The target was the Lon proteolytic domain-containing protein from Turicibacter sanguinis.

Target sequence: MPKDGPSAGVAIASALTSALTGRKTRREIGMTGEITLRGRVLEIGSVKEKVIAAHQAGLKEIILPKDNKKNLVKVPNKIKKAFKFHFTDSLEEVLKIVLK

Starting minibinder sequence: SLKLISVDELRELIEKSKRVVEEYKKNKTKDKKYEIFYYSSYIVSLAREQADNFSDEMIKLVNEFKYDIRDFYIKLIKEIFESNQ

Predicted structure:
Amino acid sequence: MPKDGPSAGVAIASALTSALTGRKTRREIGMTGEITLRGRVLEIGSVKEKVIAAHQAGLKEIILPKDNKKNLVKVPNKIKKAFKFHFTDSLEEVLKIVLK
Amino acid sequence: SLKLISVDELRELIEKSKRVVEEYKKNKTKDKKYEIFYYSSYIVSLAREQADNFSDEMIKLVNEFKYDIRDFYIKLIKEIFESNQ
């Protein structure tokens, strides 16, 4: 069974960094992914559903784990064309994209 | 995700995290840096997910923790954005 406890996601890490440093975030960017103790951003499930939900929410850019690039094959092309995709595998990469 | 954190467990988690910050100050390694990011985000996630079960004392502990790590975050972000040579 999976481990207990809340996930430590890139969204929470980014929000915490924003709050502590005073740098604001780019609100037009969706993000997904989990961070590890070694600074990696792990691949996630349900990529298609998450991309479609971001499109319905009106977002223009989305940050995905680099290992999830392969999962975009199942997303309709018209939806993929609506986004600027960022593929990341470390929290530092995420922060450079999302912080102003 | 059914186990609620106790105030004592929260204190222990915060203390472990602060020790890693002090170790990082003495020997700045990539592993310690990412360990701090992980624990800080995890502590904040607990406060959000379990908000209904957080006492005023637990909220105060998290806020004090965030204050204590602020300089680490400011320095790190400066390095990330200004270190381009």

All structures and binding effects described here are model predictions, and experiments might show something different.

## Variant 1: Y38R and L46I

With Y38R and L46I in the binder's second helix, predicted binding deteriorated relative to the starting design. Y38 had lain against target A8, I35, T36 and L37. Arginine kept L37 and hydrogen-bonded to the I35 backbone, but lacked the ring's broader packing. I46 lost the leucine's contact with target P6, and neighbouring binder residues gave up contacts too. Either substitution could have been responsible, and neither was kept.

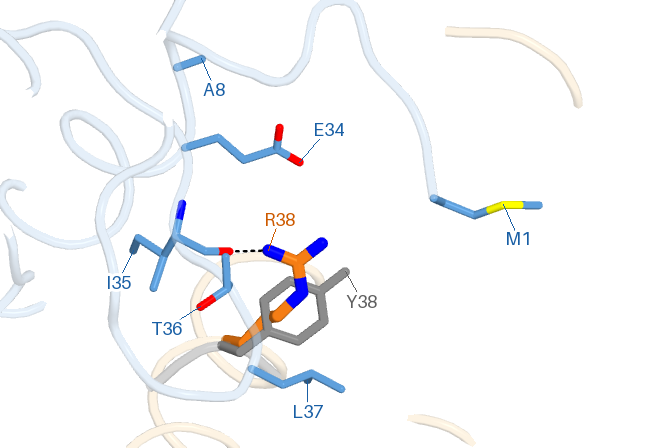
Y38R near target A8, I35, T36 and L37, with the old side chain in gray, the new one in orange and target residues in blue. In every panel, a dashed line is a polar contact in that particular model; the description keeps to bonds found in a majority of the models.

## Variant 2: Y73N

With Y73N in place, the binder was predicted to fall far short of the starting design. Y73, in the third helix, had rested on target T17 and L20, and with asparagine there the binder could not be placed reliably. A short polar side chain probably could not cover this helical surface as the ring had. Tyrosine stayed.

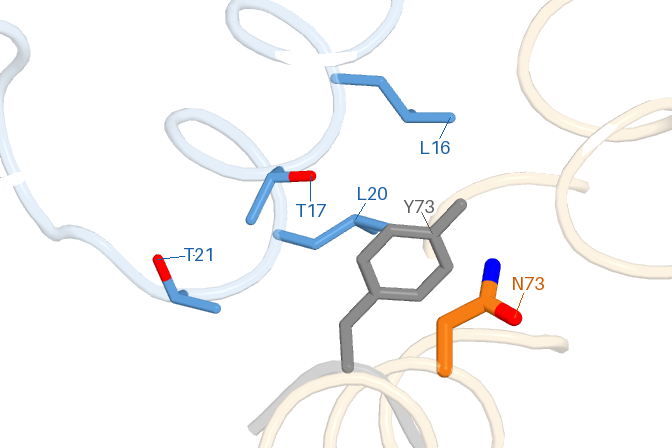
Y73N beside target L16, T17, L20 and T21.

## Variant 3: I80Q

Predicted affinity following I80Q turned out far lower than the starting design's. I80, further along the third helix, had packed against target E92 and K96. Although charged at their tips, these residues have hydrocarbon stems, which may suit isoleucine better than an amide. No trustworthy bound arrangement emerged for the variant, and it was dropped.

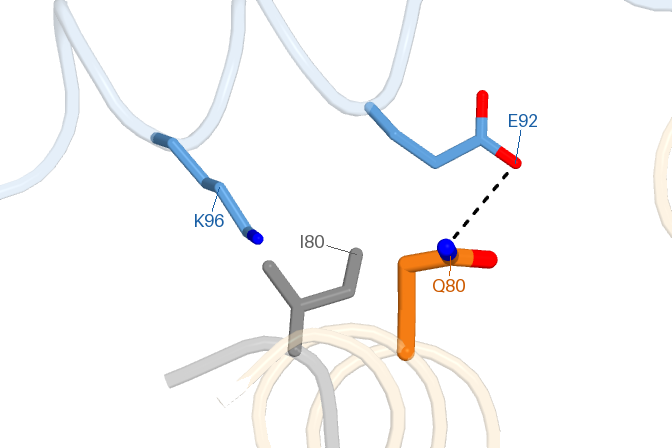
I80Q with target E92 and K96.

## Variant 4: E35M and S40M

Computed against the starting design, E35M with S40M was negative for binding. Both second-helix positions had only grazed the target, and now M35 packed against target L37 and M40 against L16. The third helix gained a hydrogen bond from Y73 to target T17 but lost contacts with target L16, L20 and R23. The added bulk may have changed how that helix sat, and the pair was discarded.

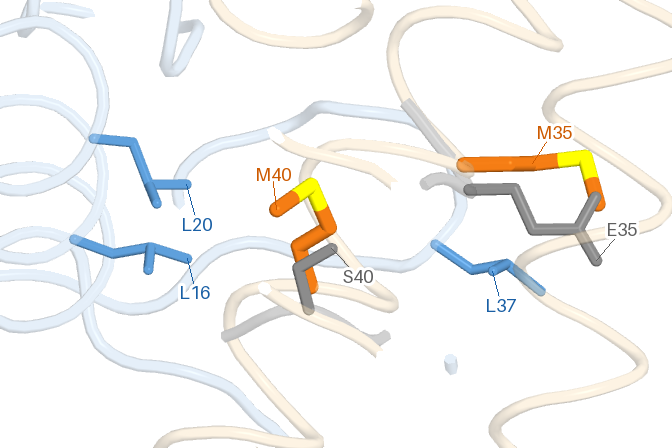
S40M and E35M with target L16, L20 and L37.

## Variant 5: Y34F and I74K

For Y34F with I74K, predicted binding improved on the starting design. In the second helix, F34 kept the tyrosine's packing against target R38, G39 and E92 while giving up its hydrogen bond to E92, so the hydroxyl appeared dispensable. In the third, K74 touched target T21 as isoleucine had. These contacts did not explain the gain or show which substitution supplied it. Both were carried forward in the best design so far.

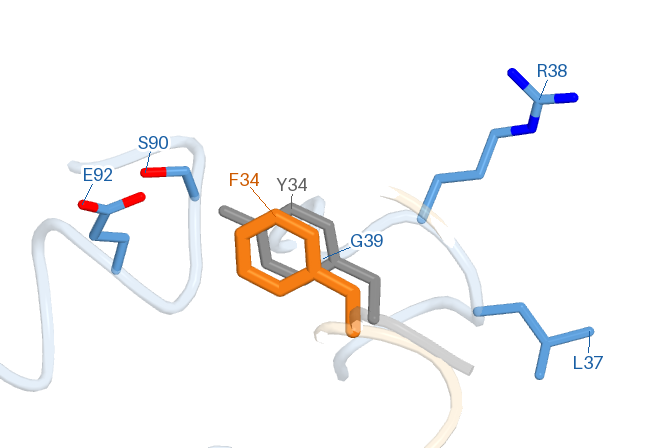
Y34F next to target R38, G39 and E92.

## Variant 6: S83D

With S83D in place, the binder matched the best design so far in predicted binding. Neither serine nor aspartate engaged the target consistently from this loop near the binder's C-terminus, so the new charge presumably had little to act on. Serine was retained.

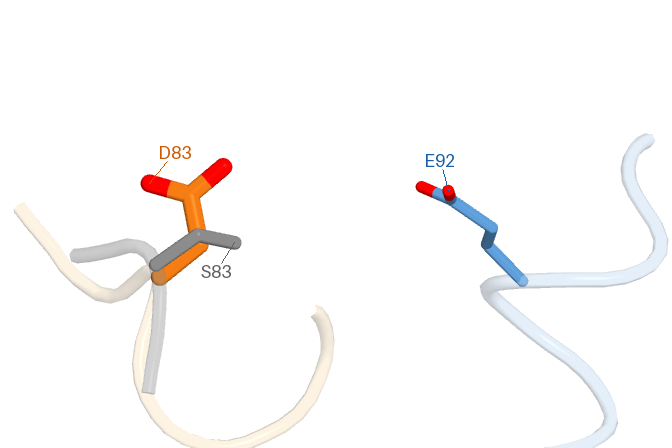
S83D shown with target E92.

## Variant 7: Y38S

Modelled affinity after Y38S was far below that of the best design so far. The tyrosine had spread across target P2, A8, I35, T36 and L37, whereas serine only touched L37 and hydrogen-bonded to the T36 backbone. As with arginine earlier, a backbone hydrogen bond seemed a poor exchange for the broad aromatic face, and Y38 stayed.

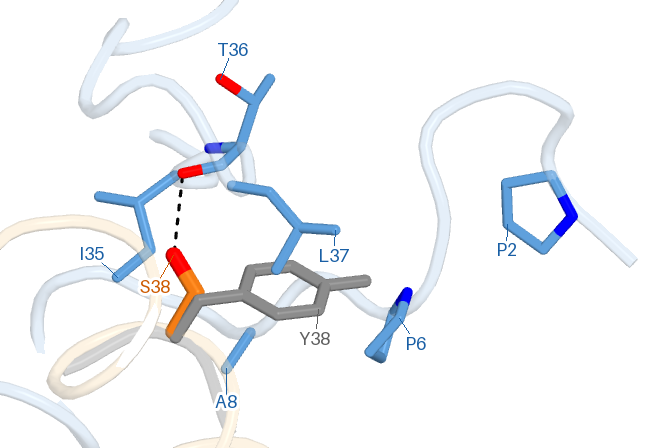
Y38S among target P2, A8, I35, T36 and L37.

## Variant 8: F81Y

Set against the best design so far, F81Y came out unfavorable for computed binding. F81, late in the third helix, had nestled against target R23, K96 and L99. Tyrosine kept R23 but traded the remaining packing for hydrogen bonds to the backbone of target L95 and L99. Those bonds may not have repaid the lost packing and the cost of taking a hydroxyl out of water. Phenylalanine was kept.

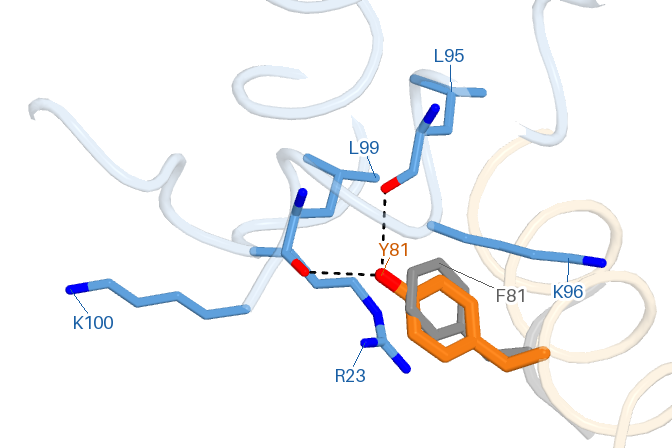
F81Y with target R23, L95, K96 and L99.

## Variant 9: Y39A

With Y39A, predicted binding weakened relative to the best design so far. Y39 had reached from the second helix to L37 in a target loop, and alanine made no lasting contact. The rest of the interface held, suggesting that covering this leucine mattered in its own right. The substitution was not taken up.

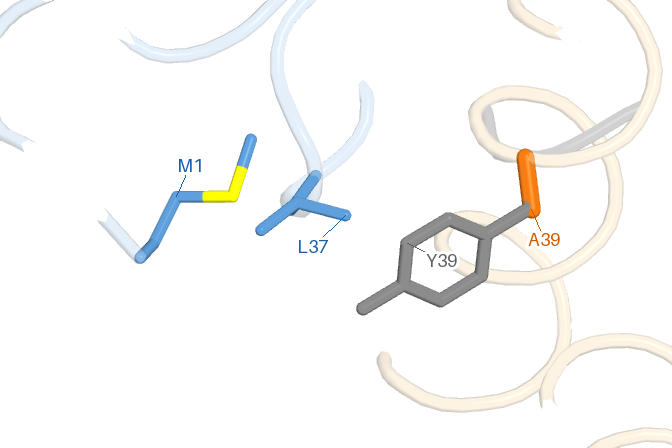
Y39A near target M1 and L37.

## Variant 10: S41L, Y73F and K74R

Carrying S41L, Y73F and K74R, the binder was predicted to underperform the best design so far by a wide margin. L41 added target L16 to the serine's contact with A13, F73 kept target L20 but lost T17, and R74 stayed on target T21. Binder Y38, Y39 and K66 also lost contacts. Leucine may have been too large for its site, though the missing Y73 hydroxyl could also have mattered. All three were discarded.

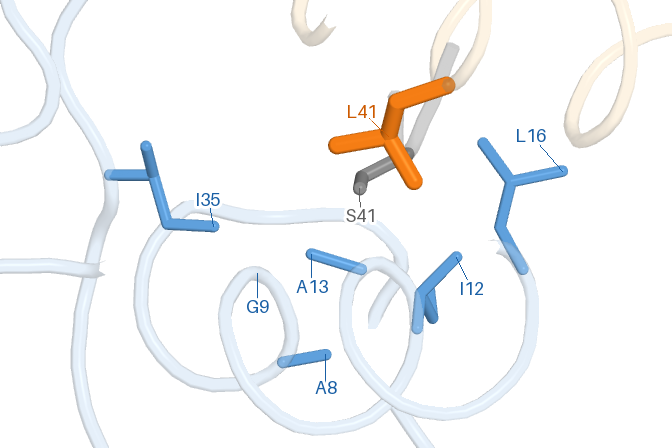
S41L facing target I12, A13, L16 and I35.

## Variant 11: E35L, S40Q and K66R

Predicted affinity following E35L, S40Q and K66R proved much lower than for the best design so far. Beforehand, E35 had touched target L37, while K66 lay against target L16 and S40 just brushed it. The variant's placement was too uncertain to read new contacts from, so the cause remained open, although position 40 had again been enlarged. None was kept.

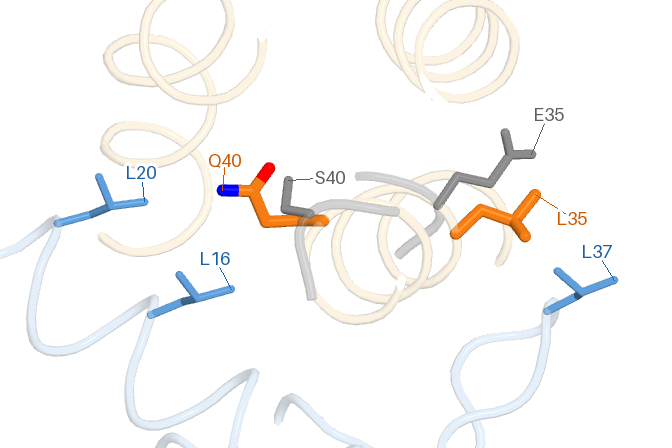
E35L and S40Q with target L16, L20 and L37.

## Variant 12: S41T

Computed against the best design so far, S41T was positive for binding. From the middle of the second helix, serine had contacted only target A13, while threonine also reached A8, I12 and I35. Its extra methyl group probably filled a small hydrophobic hollow that the longer leucine would have crowded. This gain belonged to a single substitution, and T41 was carried forward.

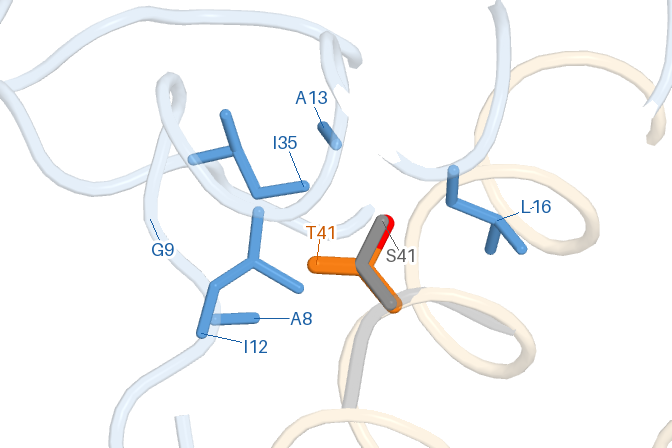
S41T among target A8, I12, A13 and I35.

## Variant 13: F34N, E35F and Q50W

For F34N, E35F and Q50W together, predicted binding remained about level with the best design so far. N34 lost the ring's contact with target E92 but kept R38 and G39, and a new hydrogen bond to the R38 backbone may have compensated. F35, like the glutamate, only skimmed target L37, and W50 lost the glutamine's glancing contact with target P6. The set was not adopted.

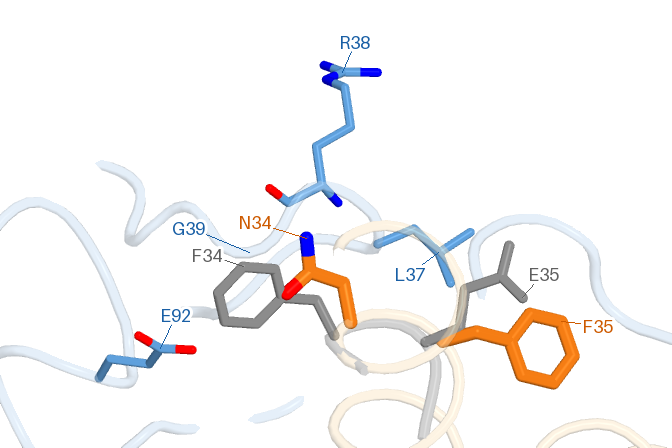
F34N and E35F beside target L37, R38, G39 and E92.

## Variant 14: F37M, Y67N and E82N

With F37M, Y67N and E82N in place, the binder was predicted to outperform the best design so far. M37, in the second helix, kept the phenylalanine's contact with target L91 but not L95. Binder I80 picked up L95, S45 gained target I12 and Y73 gained target L16, while T41 lost target A8. Flexible methionine may have let the helices settle more closely. Third-helix positions 67 and 82 had no consistent target contact before or after, but could have contributed indirectly. All three were carried forward.

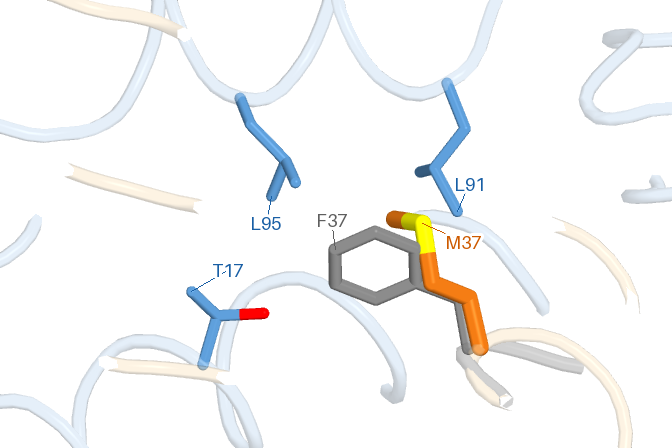
F37M with target T17, L91 and L95.

## Variant 15: S40K and T41S

Computed affinity after S40K and T41S fell far below that of the best design so far, and no reliable complex was obtained. T41S removed the methyl group from a residue packed against target I12, A13 and I35, while S40K put a long, charged side chain where serine had grazed target L16. Earlier designs had tolerated S41, making lysine the likelier cause, though it was not tested alone. Both were dropped.

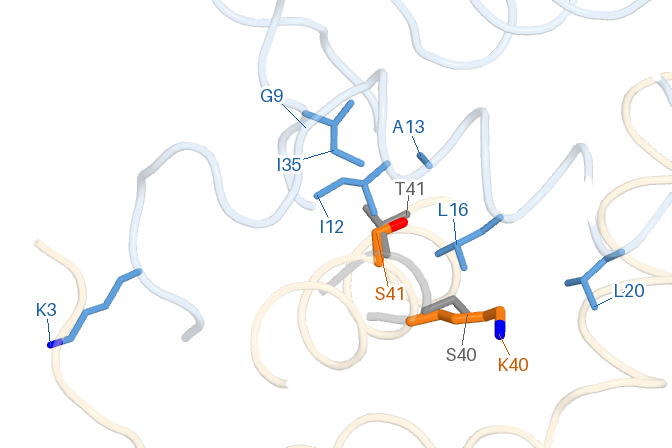
T41S and S40K near target I12, A13, L16 and I35.

## Variant 16: S45A, E64D and K66L

Compared with the best design so far, S45A, E64D and K66L were roughly neutral for predicted binding. A45 sat more loosely on target I12 than serine had, while L66 packed against target L16 where lysine had only brushed L20. Position 64 had no persistent contact either way. Gains at the edges, including a hydrogen bond from binder N84 to target K96, brought no net benefit, and the variant was set aside.

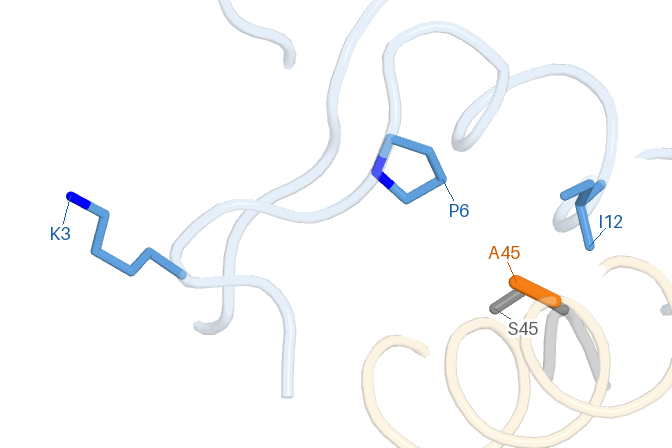
S45A with target K3, P6 and I12.

## Variant 17: Q50N and F81R

With Q50N and F81R, predicted binding deteriorated relative to the best design so far. Position 50 did not engage the target as either amide. R81 hydrogen-bonded to the backbone of target K100, but lost the ring's packing against K96 and L99 and brought its positive charge close to target R23. Repulsion and lost hydrophobic contact were plausible causes, and neither substitution was kept.

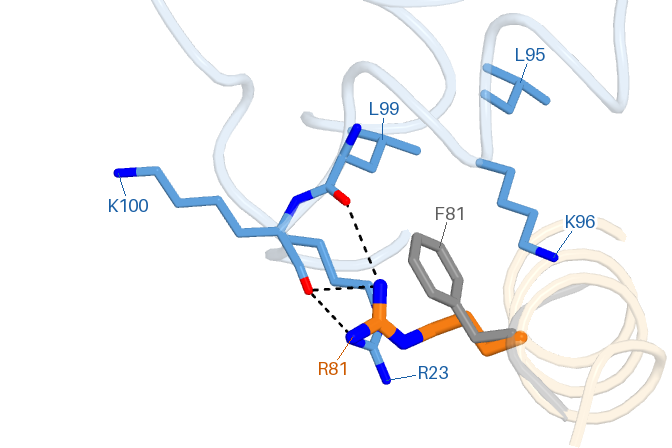
F81R beside target R23, K96, L99 and K100.

## Variant 18: S40D, R48F and R70M

Bearing S40D, R48F and R70M, the binder was predicted to trail the best design so far badly. M70 lay on target L20 as arginine had, F48 lost a marginal contact with target I12, and D40 still only grazed target L16. Binder S45 and Y73 came away from I12 and L16, respectively. These modest changes did not fully explain the drop, though a carboxylate beside a leucine may have been costly. The variant was discarded.

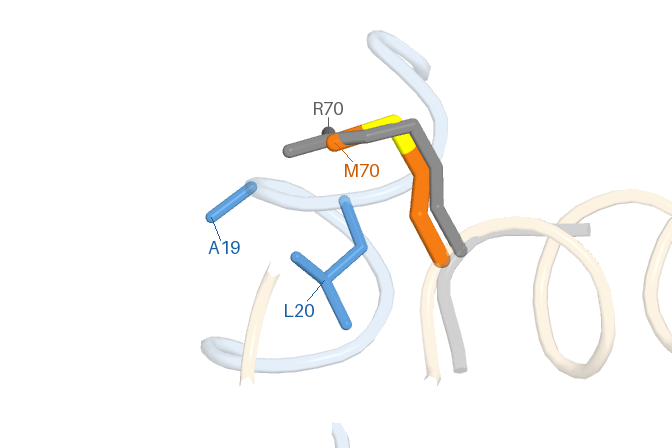
R70M next to target A19 and L20.

## Variant 19: S17A and F81R

Predicted affinity following S17A and F81R turned out lower than for the best design so far. Binder position 17, in the first helix, stayed out of the interface. R81 again exchanged packing against target K96 and L99 for a bond to the K100 backbone, with its charge near R23. New contacts from binder N84 to target K96 did not make up the difference. Recurring with a different partner, the loss pointed to F81R, and the pair was dropped.

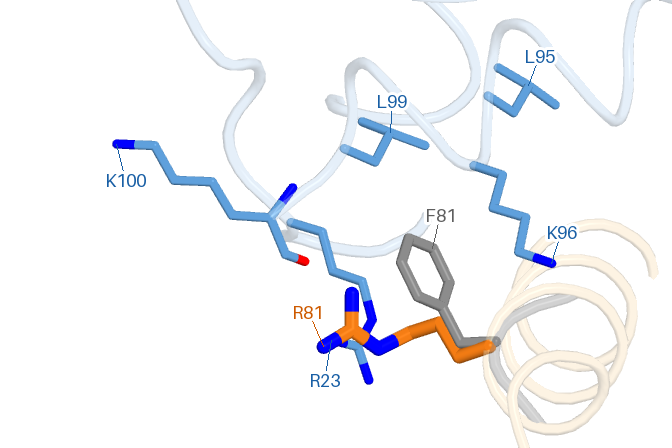
F81R with target R23, L95, K96, L99 and K100.

## The final design

The best design overall was variant 14, carrying Y34F, F37M, S41T, Y67N, I74K and E82N. Its interface was modelled with confidence, and it was predicted to bind far better than the starting design.

Final sequence: SLKLISVDELRELIEKSKRVVEEYKKNKTKDKKFEIMYYSTYIVSLAREQADNFSDEMIKLVNEFKNDIRDFYKKLIKEIFNSNQ

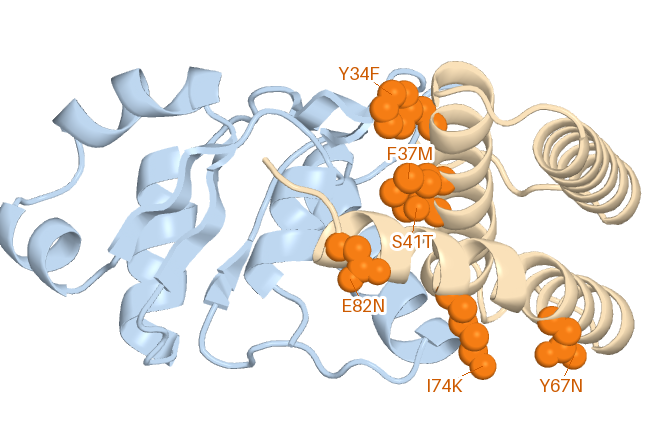
The whole final complex, with the target in pale blue, the binder in pale orange and side chains that differ from the start as orange spheres.

The predictions favored close, largely nonpolar packing from the binder's second and third helices. On the second, that meant tyrosines at 38 and 39 over the target's I35 to L37 stretch, and a compact threonine at 41 against target I12, A13 and I35. Binder M37 covered target L91, though its benefit was never isolated, and K33 formed a salt bridge with target E92. Position 34 appeared more tolerant. On the third helix, the predictions favored tyrosine at 73 over target L16, T17 and L20, a hydrophobic isoleucine at 80 against target E92, L95 and K96, and phenylalanine at 81 against target R23, K96 and L99.

They disfavored trading the packing at binder positions 38, 73, 80 or 81 for more polar side chains, even where backbone hydrogen bonds formed, and placing positive charge beside target R23. Binder position 40 seemed best left as serine, since every variant with a larger or charged residue there had weaker predicted binding, although each also carried other substitutions.